Biochemist: This site on S-adenosylmethionine decarboxylase from Actinomycetota mixes acidic loops, exposed arginines and a little hydrophobic surface. How does one antibody Fv satisfy them all?

Target: MLSHGRPPSSDTNAVYGRHLMLRLGDVENGRSLDCPEAIEQYLTGLVTGIGMRILDGPHVSTEDSDPARYGHSGVVVLYESHAAVHTYPLMRAMFLDVFSCKSFDVADVVRITAAAFGSFRIVETNVLDRGTHWSTDAESELAAWHADR

Starting design: VH: DVQLQESGPSLVKPSQTLSLTCSVTGDSKTKRFLSWIRKFPGNRLEYMGFVSRNGRQYYNPSLKSRISITRDTSKNQYYLDLNSVTTEDTATYYCANSLLSYWGQGTLVTVSA VL: DIVLTQSPATLSVTPGNSVSLSCRASQSIGDDLHWYQQKSHESPRLLIKYADELMSGIPSRFSGSGSGTDFTLSINSVETEDFGMYFCQQLDQMMQTFGGGTKLEIK

Here is the predicted structure of the unmutated complex.
Amino acid sequence: MLSHGRPPSSDTNAVYGRHLMLRLGDVENGRSLDCPEAIEQYLTGLVTGIGMRILDGPHVSTEDSDPARYGHSGVVVLYESHAAVHTYPLMRAMFLDVFSCKSFDVADVVRITAAAFGSFRIVETNVLDRGTHWSTDAESELAAWHADR
Amino acid sequence: DVQLQESGPSLVKPSQTLSLTCSVTGDSKTKRFLSWIRKFPGNRLEYMGFVSRNGRQYYNPSLKSRISITRDTSKNQYYLDLNSVTTEDTATYYCANSLLSYWGQGTLVTVSA
Amino acid sequence: DIVLTQSPATLSVTPGNSVSLSCRASQSIGDDLHWYQQKSHESPRLLIKYADELMSGIPSRFSGSGSGTDFTLSINSVETEDFGMYFCQQLDQMMQTFGGGTKLEIK
């Protein structure tokens, strides 16, 4: 078996970025879940609070065609990638999505989110390292793909 | 601005079907769900149900199978049918377009022999 | 199911005095409590959403408070235009629940 000599990529320094995905339930502050302006302020405060810079947004849209889907969706584009949130006031639930090539602490994300929305239950947590071998493999893979065509 | 206007008979006999129309005028209101709410003579409010933009319906269990809420997207109109009415169905009926805003003027329906 | 109990059923007040109207939920509902006013011959009007957020255009003499099960609508220095019915409301994805109402009338 060929040994590559490289440790498995489990360090944020070894990958393009980190993708945090949260689902929150029993969210205390329904007012903030139901306020596009509060969501914009939250996204701004969150991303600057974890050391990111805004490239575009926040932008918030409202879906009100059916009570089962009633909610707001916000997104902000970062120099470091993006953050997005979906709130469902009638279910007292929200989804949060932060993808960044710059390091950030999940605990800070949770703390800043609690400051904006009050207490909540964390229903789902996923943290993924994305883009292993990004600077080396992506360029080579793209070149090989183009050469094959 | 949104305007909602209820219309239909003001007097219905017991055992008949009460049928009301909600006409929505103004911007893009066919893109929202529409609810029916009624207020009884003692000032008690009762949520009756809704129809979503895509036609999905929900009815208050207290009304069971007596109620139907439907829509006609081409006319921006919504309909309430309440079967087998009794004098206890005498109320002012409102349509509402959204969770917390945009109530119609209301229409009084009396159920009397 | 959630039951909202409003008290008192009728509240008589001399204009200029202040009043508080109570709404109690049968179980905790967080801040999911909204207040409506209905004057004679008018449609209900939303005064306050999420317990304490005063709607645009509503006079500042109105305020809301509470969380969980106990909620209060307060009116400082009641004016003659304030007489009428007051309802509390709770929302979920399928149903809306209303309290029985409080009639505010002139003493």
């Amino acid at each position: 078996m060929l040994s590559h000599g490289r440790p498995p990529s489990s360090d944020t320094n070894a990958v393009y970025g980190r993708h945090l995905m949260l689902r929150l339930g029993d969210v205390e502050n329904g007012r903030s879940l139901d306020c596009p302006e509060a969501i914009e302020q939250y996204l701004t405060g969150l991303v600057t609070g974890i050391g990111m810079r805004i490239l575009d947004g926040p932008h918030v849209s409202t879906e009100d065609s059916d009570p089962a889907r009633y909610g707001h969706s916000g997104v902000v584009v970062l120099y470091e990638s993006h953050a997005a949130v979906h709130t469902y006031p009638l279910m007292r639930a929200m989804f949060l999505d932060v993808f960044s090539c710059k390091s950030f602490d999940v605990a800070d994300v949770v703390r800043i989110t609690a400051a904006a929305f009050g207490s909540f239950r964390i229903v789902e947590t996923n943290v993924l390292d994305r883009g292993t071998h990004w600077s080396t493999d992506a360029e080579s893979e793209l070149a090989a793909w183009h050469a094959d065509r | 601005d949104v305007q909602l206007q209820e219309s239909g008979p003001s007097l219905v006999k017991p055992s008949q079907t009460l049928s009301l129309t909600c006409s929505v005028t103004g911007d893009s209101k066919t893109k929202r769900f529409l609810s029916w709410i009624r207020k009884f003579p003692g000032n008690r409010l009762e949520y009756m149900g809704f129809v979503s933009r895509n036609g999905r319906q929900y009815y208050n269990p207290s009304l069971k199978s007596r109620i139907s809420i439907t829509r006609d997207t081409s006319k921006n109109q919504y309909y309430l049918d309440l079967n087998s009415v009794t004098t206890e169905d005498t109320a002012t009926y409102y349509c509402a377009n959204s969770l917390l805003s945009y109530w119609g003027q209301g229409t009084l329906v009396t159920v009397s022999a | 199911d959630i039951v909202l109990t409003q008290s008192p059923a009728t509240l008589s007040v001399t204009p200029g005095n202040s009043v508080s109207l109570s709404c109690r939920a049968s179980q905790s509902i967080g801040d999911d409590l909204h207040w409506y006013q209905q004057k004679s011959h008018e449609s209900p009007r939303l005064l306050i959403k999420y317990a304490d957020e005063l709607m645009s255009g509503i006079p500042s003499r109105f305020s809301g408070s509470g969380s969980g099960t106990d909620f209060t609508l307060s009116i400082n220095s009641v004016e003659t235009e304030d007489f009428g019915m007051y309802f509390c409301q709770q929302l979920d994805q399928m149903m809306q629940t209303f309290g029985g109402g409080t009639k505010l009338e002139i003493k």

Structural biologist: Its heavy chain meets the target's D64–P67 loop, while its light chain covers N29–D34 and L90. Every structure and effect here is predicted, with no binding measurements behind it. Numbering is sequential along each chain. Antibody residues are marked heavy or light; the rest are the target's.

Biochemist: Light D32, in CDR-L1, has no stable target contact. Does light D32S improve predicted affinity?

Structural biologist: Yes, greatly, and it becomes the working design. Serine only grazes G30 and R92, but light Q93 gains a backbone hydrogen bond with L90 and light M94 reaches P67. Removing a carboxylate may let the interface settle closer.

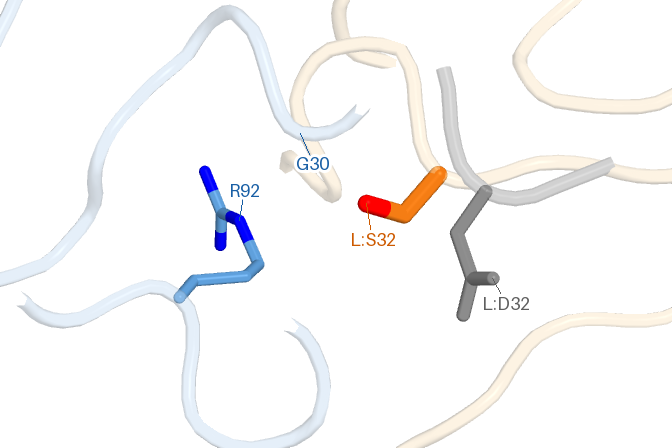
Light D32S near G30 and R92, with the old side chain gray, the new one orange and target residues blue. Each close-up shows one of several predicted models, with close polar atoms joined by dashes; some don't hold up in repeat predictions, and the text doesn't count them.

Biochemist: Heavy N54 brushes R69, light G30 brushes E28 and R92, and light Q96 has no lasting contact. True or false: heavy N54D with light G30R/Q96W would cost binding.

Structural biologist: False; predicted binding improves, and all three carry forward. The aspartate pairs with R69, the tryptophan rests on L90, and the arginine lies against R92 despite their like charges. The new pairing and hydrophobic burial could both contribute.

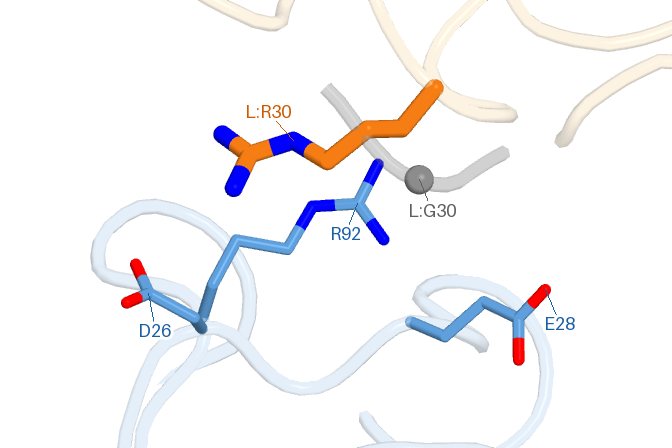
Light G30R with D26, E28 and R92.

Biochemist: Light Y50, in CDR-L2, lies against G30, R31 and D34, hydrogen bonding to D34. Verdict on light Y50D?

Structural biologist: Predicted to be very detrimental, with no reliable binding pose. Aspartate removes the ring and probably repels D34.

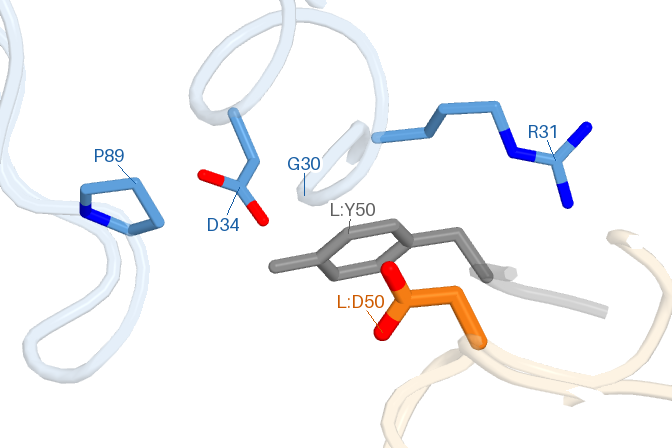
Light Y50D with G30, R31, D34 and P89.

Biochemist: Heavy R53 contacts S65, including a backbone hydrogen bond, and framework residue light K49 skims D34. Is binding enhanced by heavy R53G with light K49A/Y50V?

Structural biologist: No, it is predicted to be sharply diminished, and the pose becomes uncertain. Losing the tyrosine might suffice, though the other edits aren't isolated.

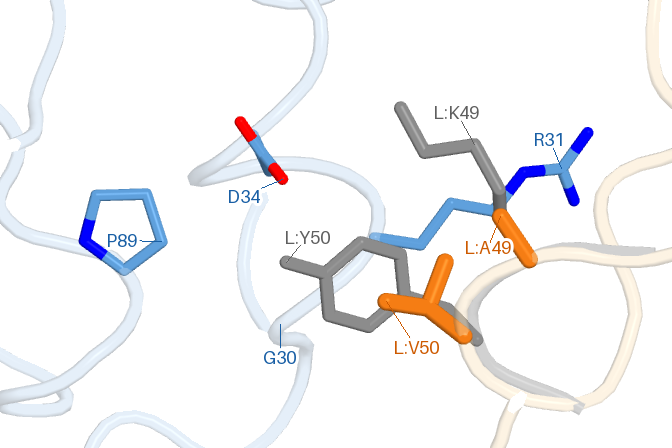
Light Y50V/K49A laid onto the earlier pose, with G30, R31 and D34.

Biochemist: Heavy R56 forms a salt bridge with D66, heavy L99 touches Y70 and L90, and light E53 pairs with R31. Evaluate heavy R56Y/L99M with light E53Y.

Structural biologist: Predicted affinity falls steeply. Methionine keeps leucine's contacts and light Y53 touches R31 and C35, but heavy Y56 finds no stable partner. Two salt bridges disappear, a plausible cause.

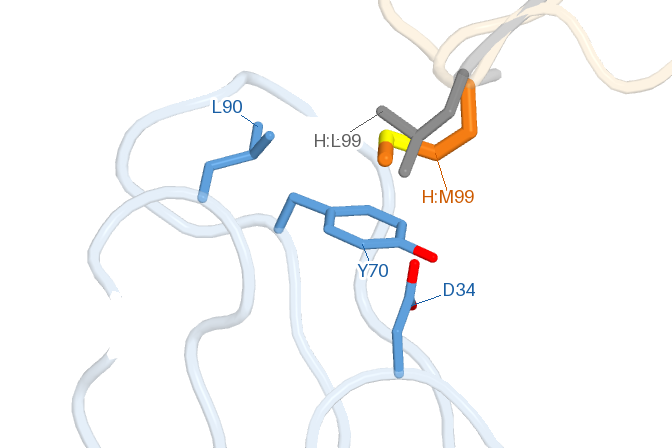
Heavy L99M with D34, Y70 and L90.

Biochemist: Does heavy R56S/L99F, at those same two heavy positions, give better affinity?

Structural biologist: No, far poorer in the prediction, with no dependable pose. Serine cannot supply the charge for D66, and phenylalanine may crowd Y70 and L90.

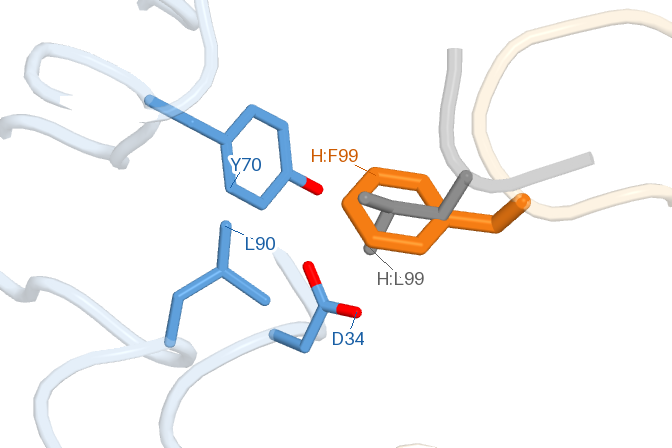
Heavy L99F with D34, Y70 and L90.

Biochemist: Heavy F33, in CDR-H1, lies along S65–P67 and makes a backbone hydrogen bond with D64. Light S32 now hydrogen bonds to R92, and light D52 pairs with R31. True or false: heavy F33W with light S32Q/D52Y would cost binding.

Structural biologist: True; the predicted loss is large. Tryptophan reaches Y70 and L90, and tyrosine rests against R31, but all three polar links go. The added bulk apparently cannot compensate.

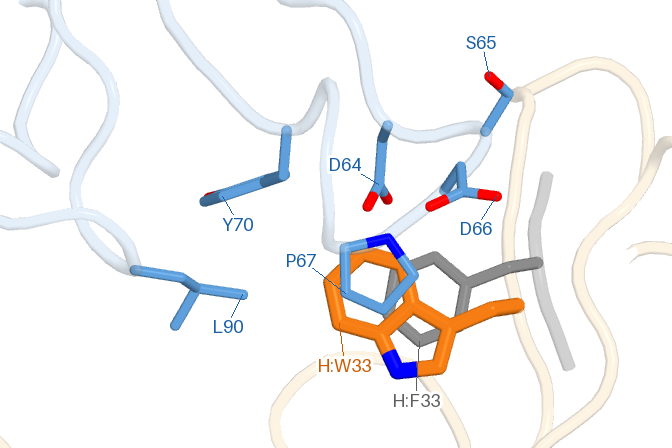
Heavy F33W with D64–P67, Y70 and L90.

Biochemist: Verdict on heavy F33H alone, against that same loop?

Structural biologist: Strongly detrimental in the model, which cannot place the antibody with confidence. A smaller, polar ring probably covers P67 poorly.

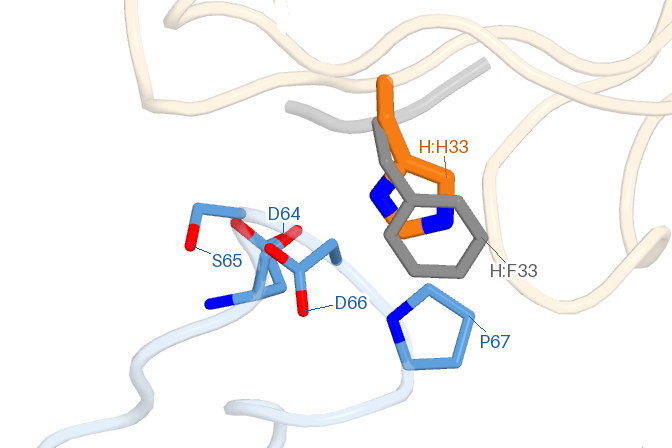
Heavy F33H with D64–P67.

Biochemist: Is binding enhanced by heavy F33N/R53Y with light E53D, changing contacts with the D64–P67 loop and R31?

Structural biologist: No, predicted binding is greatly diminished, and no trustworthy pose emerges. Losing the phenyl ring is a likely contributor, given the histidine result.

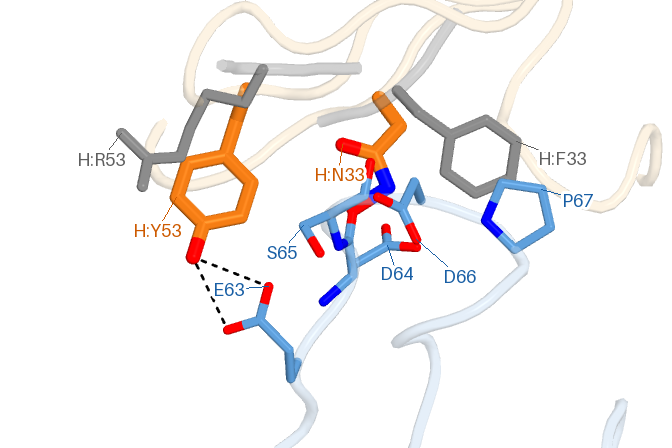
Heavy F33N/R53Y with E63–P67.

Biochemist: Heavy S52 sits against D66. Evaluate heavy S52T with light Y50Q, which replaces the tyrosine beside D34.

Structural biologist: Computed affinity drops sharply, leaving the pose unresolved. Glutamine can hydrogen bond but lacks tyrosine's broad face, which may matter here. Threonine's share is unknown.

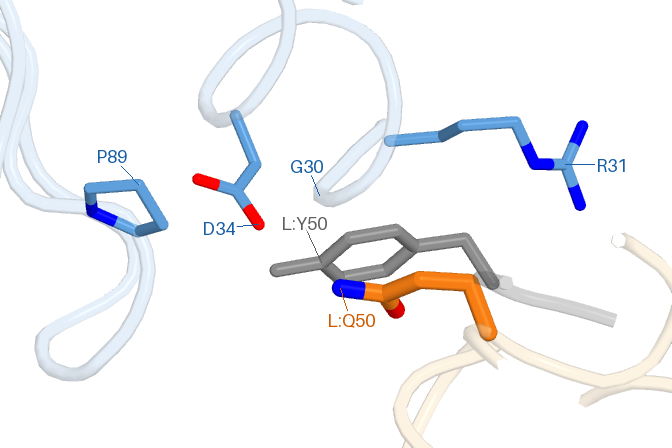
Light Y50Q with G30, R31, D34 and P89.

Biochemist: Heavy S98, in CDR-H3, hydrogen bonds to D64, and light D52 pairs with R31. Does heavy S98D with light D52P give better affinity?

Structural biologist: No, predicted affinity is much poorer. Both links vanish, although light D92 gains a salt bridge with R92. The new aspartate probably repels D64, and proline scarcely reaches R31.

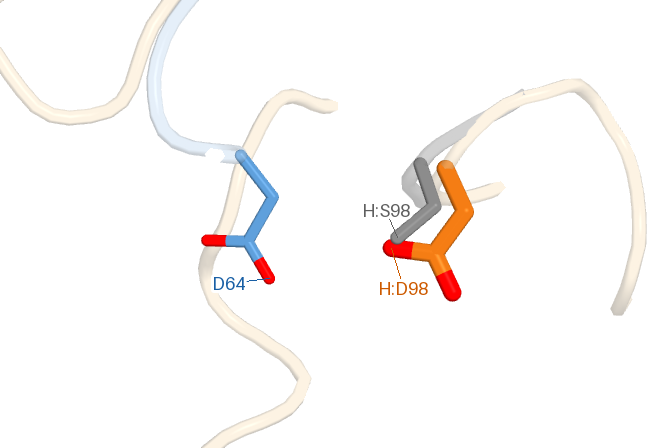
Heavy S98D with D64.

Biochemist: True or false: heavy F33L, keeping a hydrophobic group beside P67, would cost binding.

Structural biologist: True, heavily so in the prediction, with no convincing pose. Hydrophobicity alone seems insufficient; the flat ring probably matters.

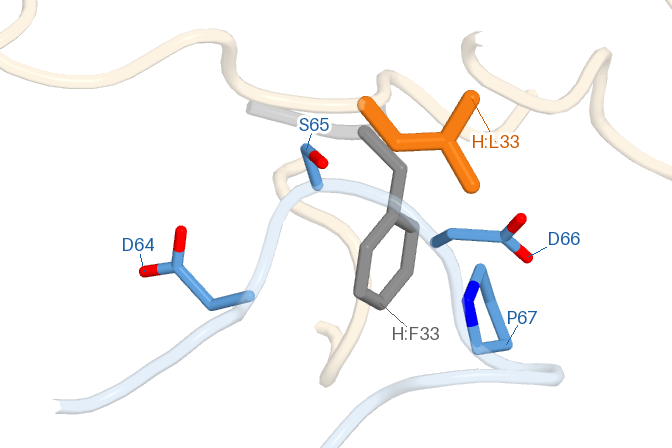
Heavy F33L with D64–P67.

Biochemist: Light D31 hydrogen bonds to the backbone of G30 and R31 and pairs with R92. Light L91 just reaches L90. Verdict on light D31R/Y50F/L91G?

Structural biologist: Predicted to be highly detrimental, without a credible pose. Arginine cannot accept those backbone hydrogen bonds and would face R92, while phenylalanine lacks the hydroxyl for D34. Any of the three edits could contribute.

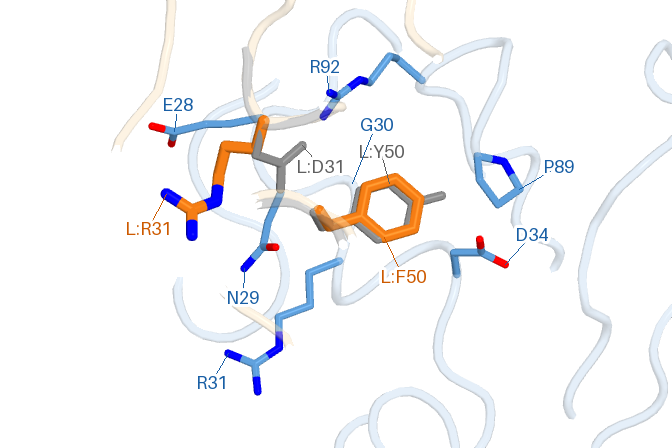
Light Y50F/D31R laid onto the earlier pose, with G30, R31, D34 and R92.

Biochemist: Light E53 forms a salt bridge with R31, while light D92, in CDR-L3, only skims L90 and R92. Is binding enhanced by light E53A/D92E?

Structural biologist: Yes, it is predicted to be enhanced, and both edits join the working design. Alanine still touches R31, and the longer glutamate forms a salt bridge with R92. That gain may outweigh the lost pairing, though neither edit is isolated.

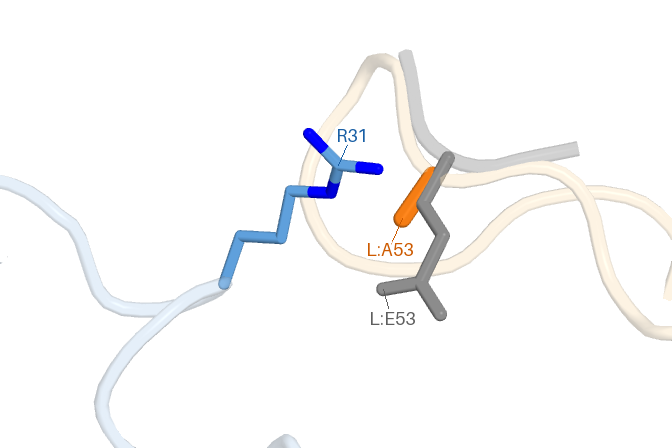
Light E53A with R31.

Biochemist: Evaluate heavy F33W by itself, replacing the ring along S65–P67.

Structural biologist: Predicted affinity decreases, though less severely than with histidine or leucine. Tryptophan adds Y70 and L90 contacts but loses the S65 contact and the D64 backbone bond. The larger ring may shift the loop's fit.

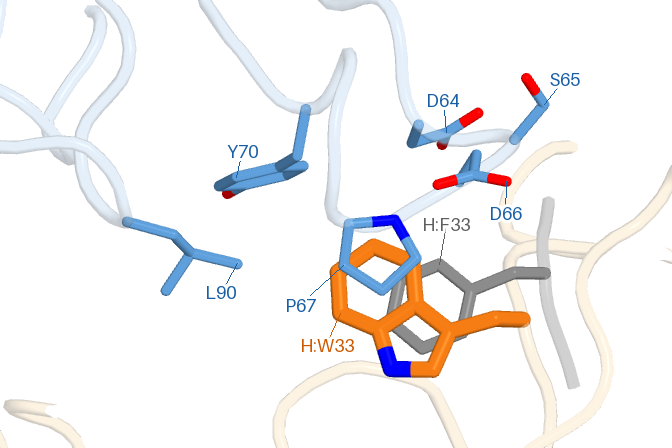
Heavy F33W with D64–P67, Y70 and L90.

Biochemist: Heavy F50 touches P67, light D31 holds the G30–R31 backbone, and both it and light S32 engage R92. Does heavy F50E with light D31Y/S32E improve affinity?

Structural biologist: No, it is predicted to be far poorer, with no settled pose. Plausibly, P67 loses hydrophobic cover and the backbone loses its carboxylate partner. An acid also returns to light position 32.

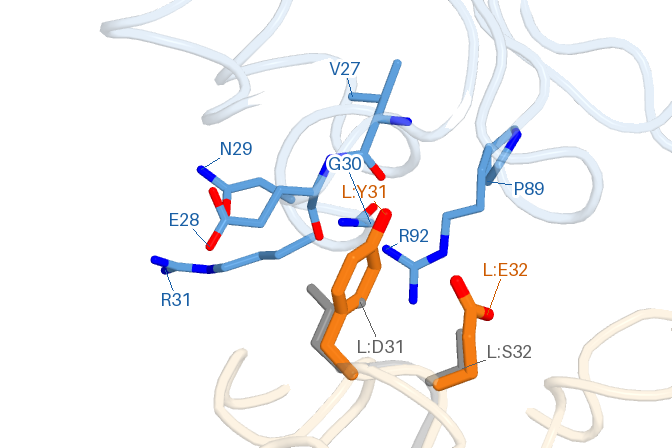
Light D31Y/S32E laid onto the earlier pose, with G30, R31 and R92.

Biochemist: Heavy S52 touches D66, heavy R53 binds S65 and sits near R69, and heavy S98 bonds to D64. True or false: heavy S52A/R53Y/S98I would cost binding.

Structural biologist: True; the modelled loss is large. Alanine and tyrosine keep the D66 and S65 contacts, while isoleucine trades the D64 hydrogen bond for contact with P67 and Y70. That trade may be costly, and the links from heavy K31 to S65 and light R30 to D26 also disappear.

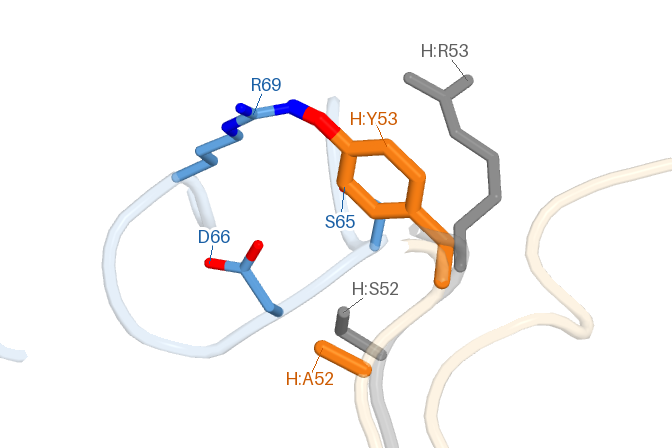
Heavy R53Y/S52A with S65, D66 and R69.

Biochemist: Which design comes out best?

Structural biologist: The one carrying heavy N54D and light G30R/D32S/E53A/D92E/Q96W. It is predicted to bind far better than the start, with a confidently modelled interface.

Final design: VH: DVQLQESGPSLVKPSQTLSLTCSVTGDSKTKRFLSWIRKFPGNRLEYMGFVSRDGRQYYNPSLKSRISITRDTSKNQYYLDLNSVTTEDTATYYCANSLLSYWGQGTLVTVSA VL: DIVLTQSPATLSVTPGNSVSLSCRASQSIRDSLHWYQQKSHESPRLLIKYADALMSGIPSRFSGSGSGTDFTLSINSVETEDFGMYFCQQLEQMMWTFGGGTKLEIK

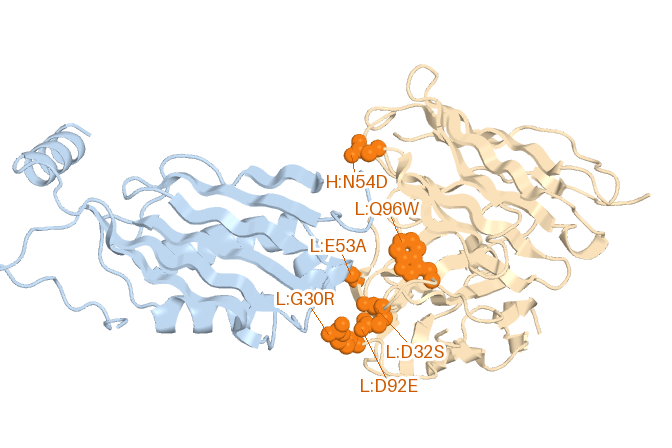
The final complex, with the target pale blue, the binder pale orange and side chains that differ from the start as orange spheres.

Biochemist: So what does this target want?

Structural biologist: The predictions favor two aromatic anchors: phenylalanine at heavy 33 along S65–P67, and tyrosine at light 50 beside G30, R31 and D34. Single edits support both, along with serine over aspartate at light 32.

The remaining preferences rest on contacts and combined edits. The target's acids suit heavy R32 and S98 at D64, and heavy R56 at D66. Its arginines suit carboxylates: heavy D54 at R69, light D52 at R31, and light D31 and E92 at R92, with light D31 also holding the G30–R31 backbone. Heavy F50 covers P67, while heavy L99 and light W96 cover L90.

The predictions argue against replacing either anchor, placing acids beside D34 or D64, and giving up well-placed polar links for extra bulk.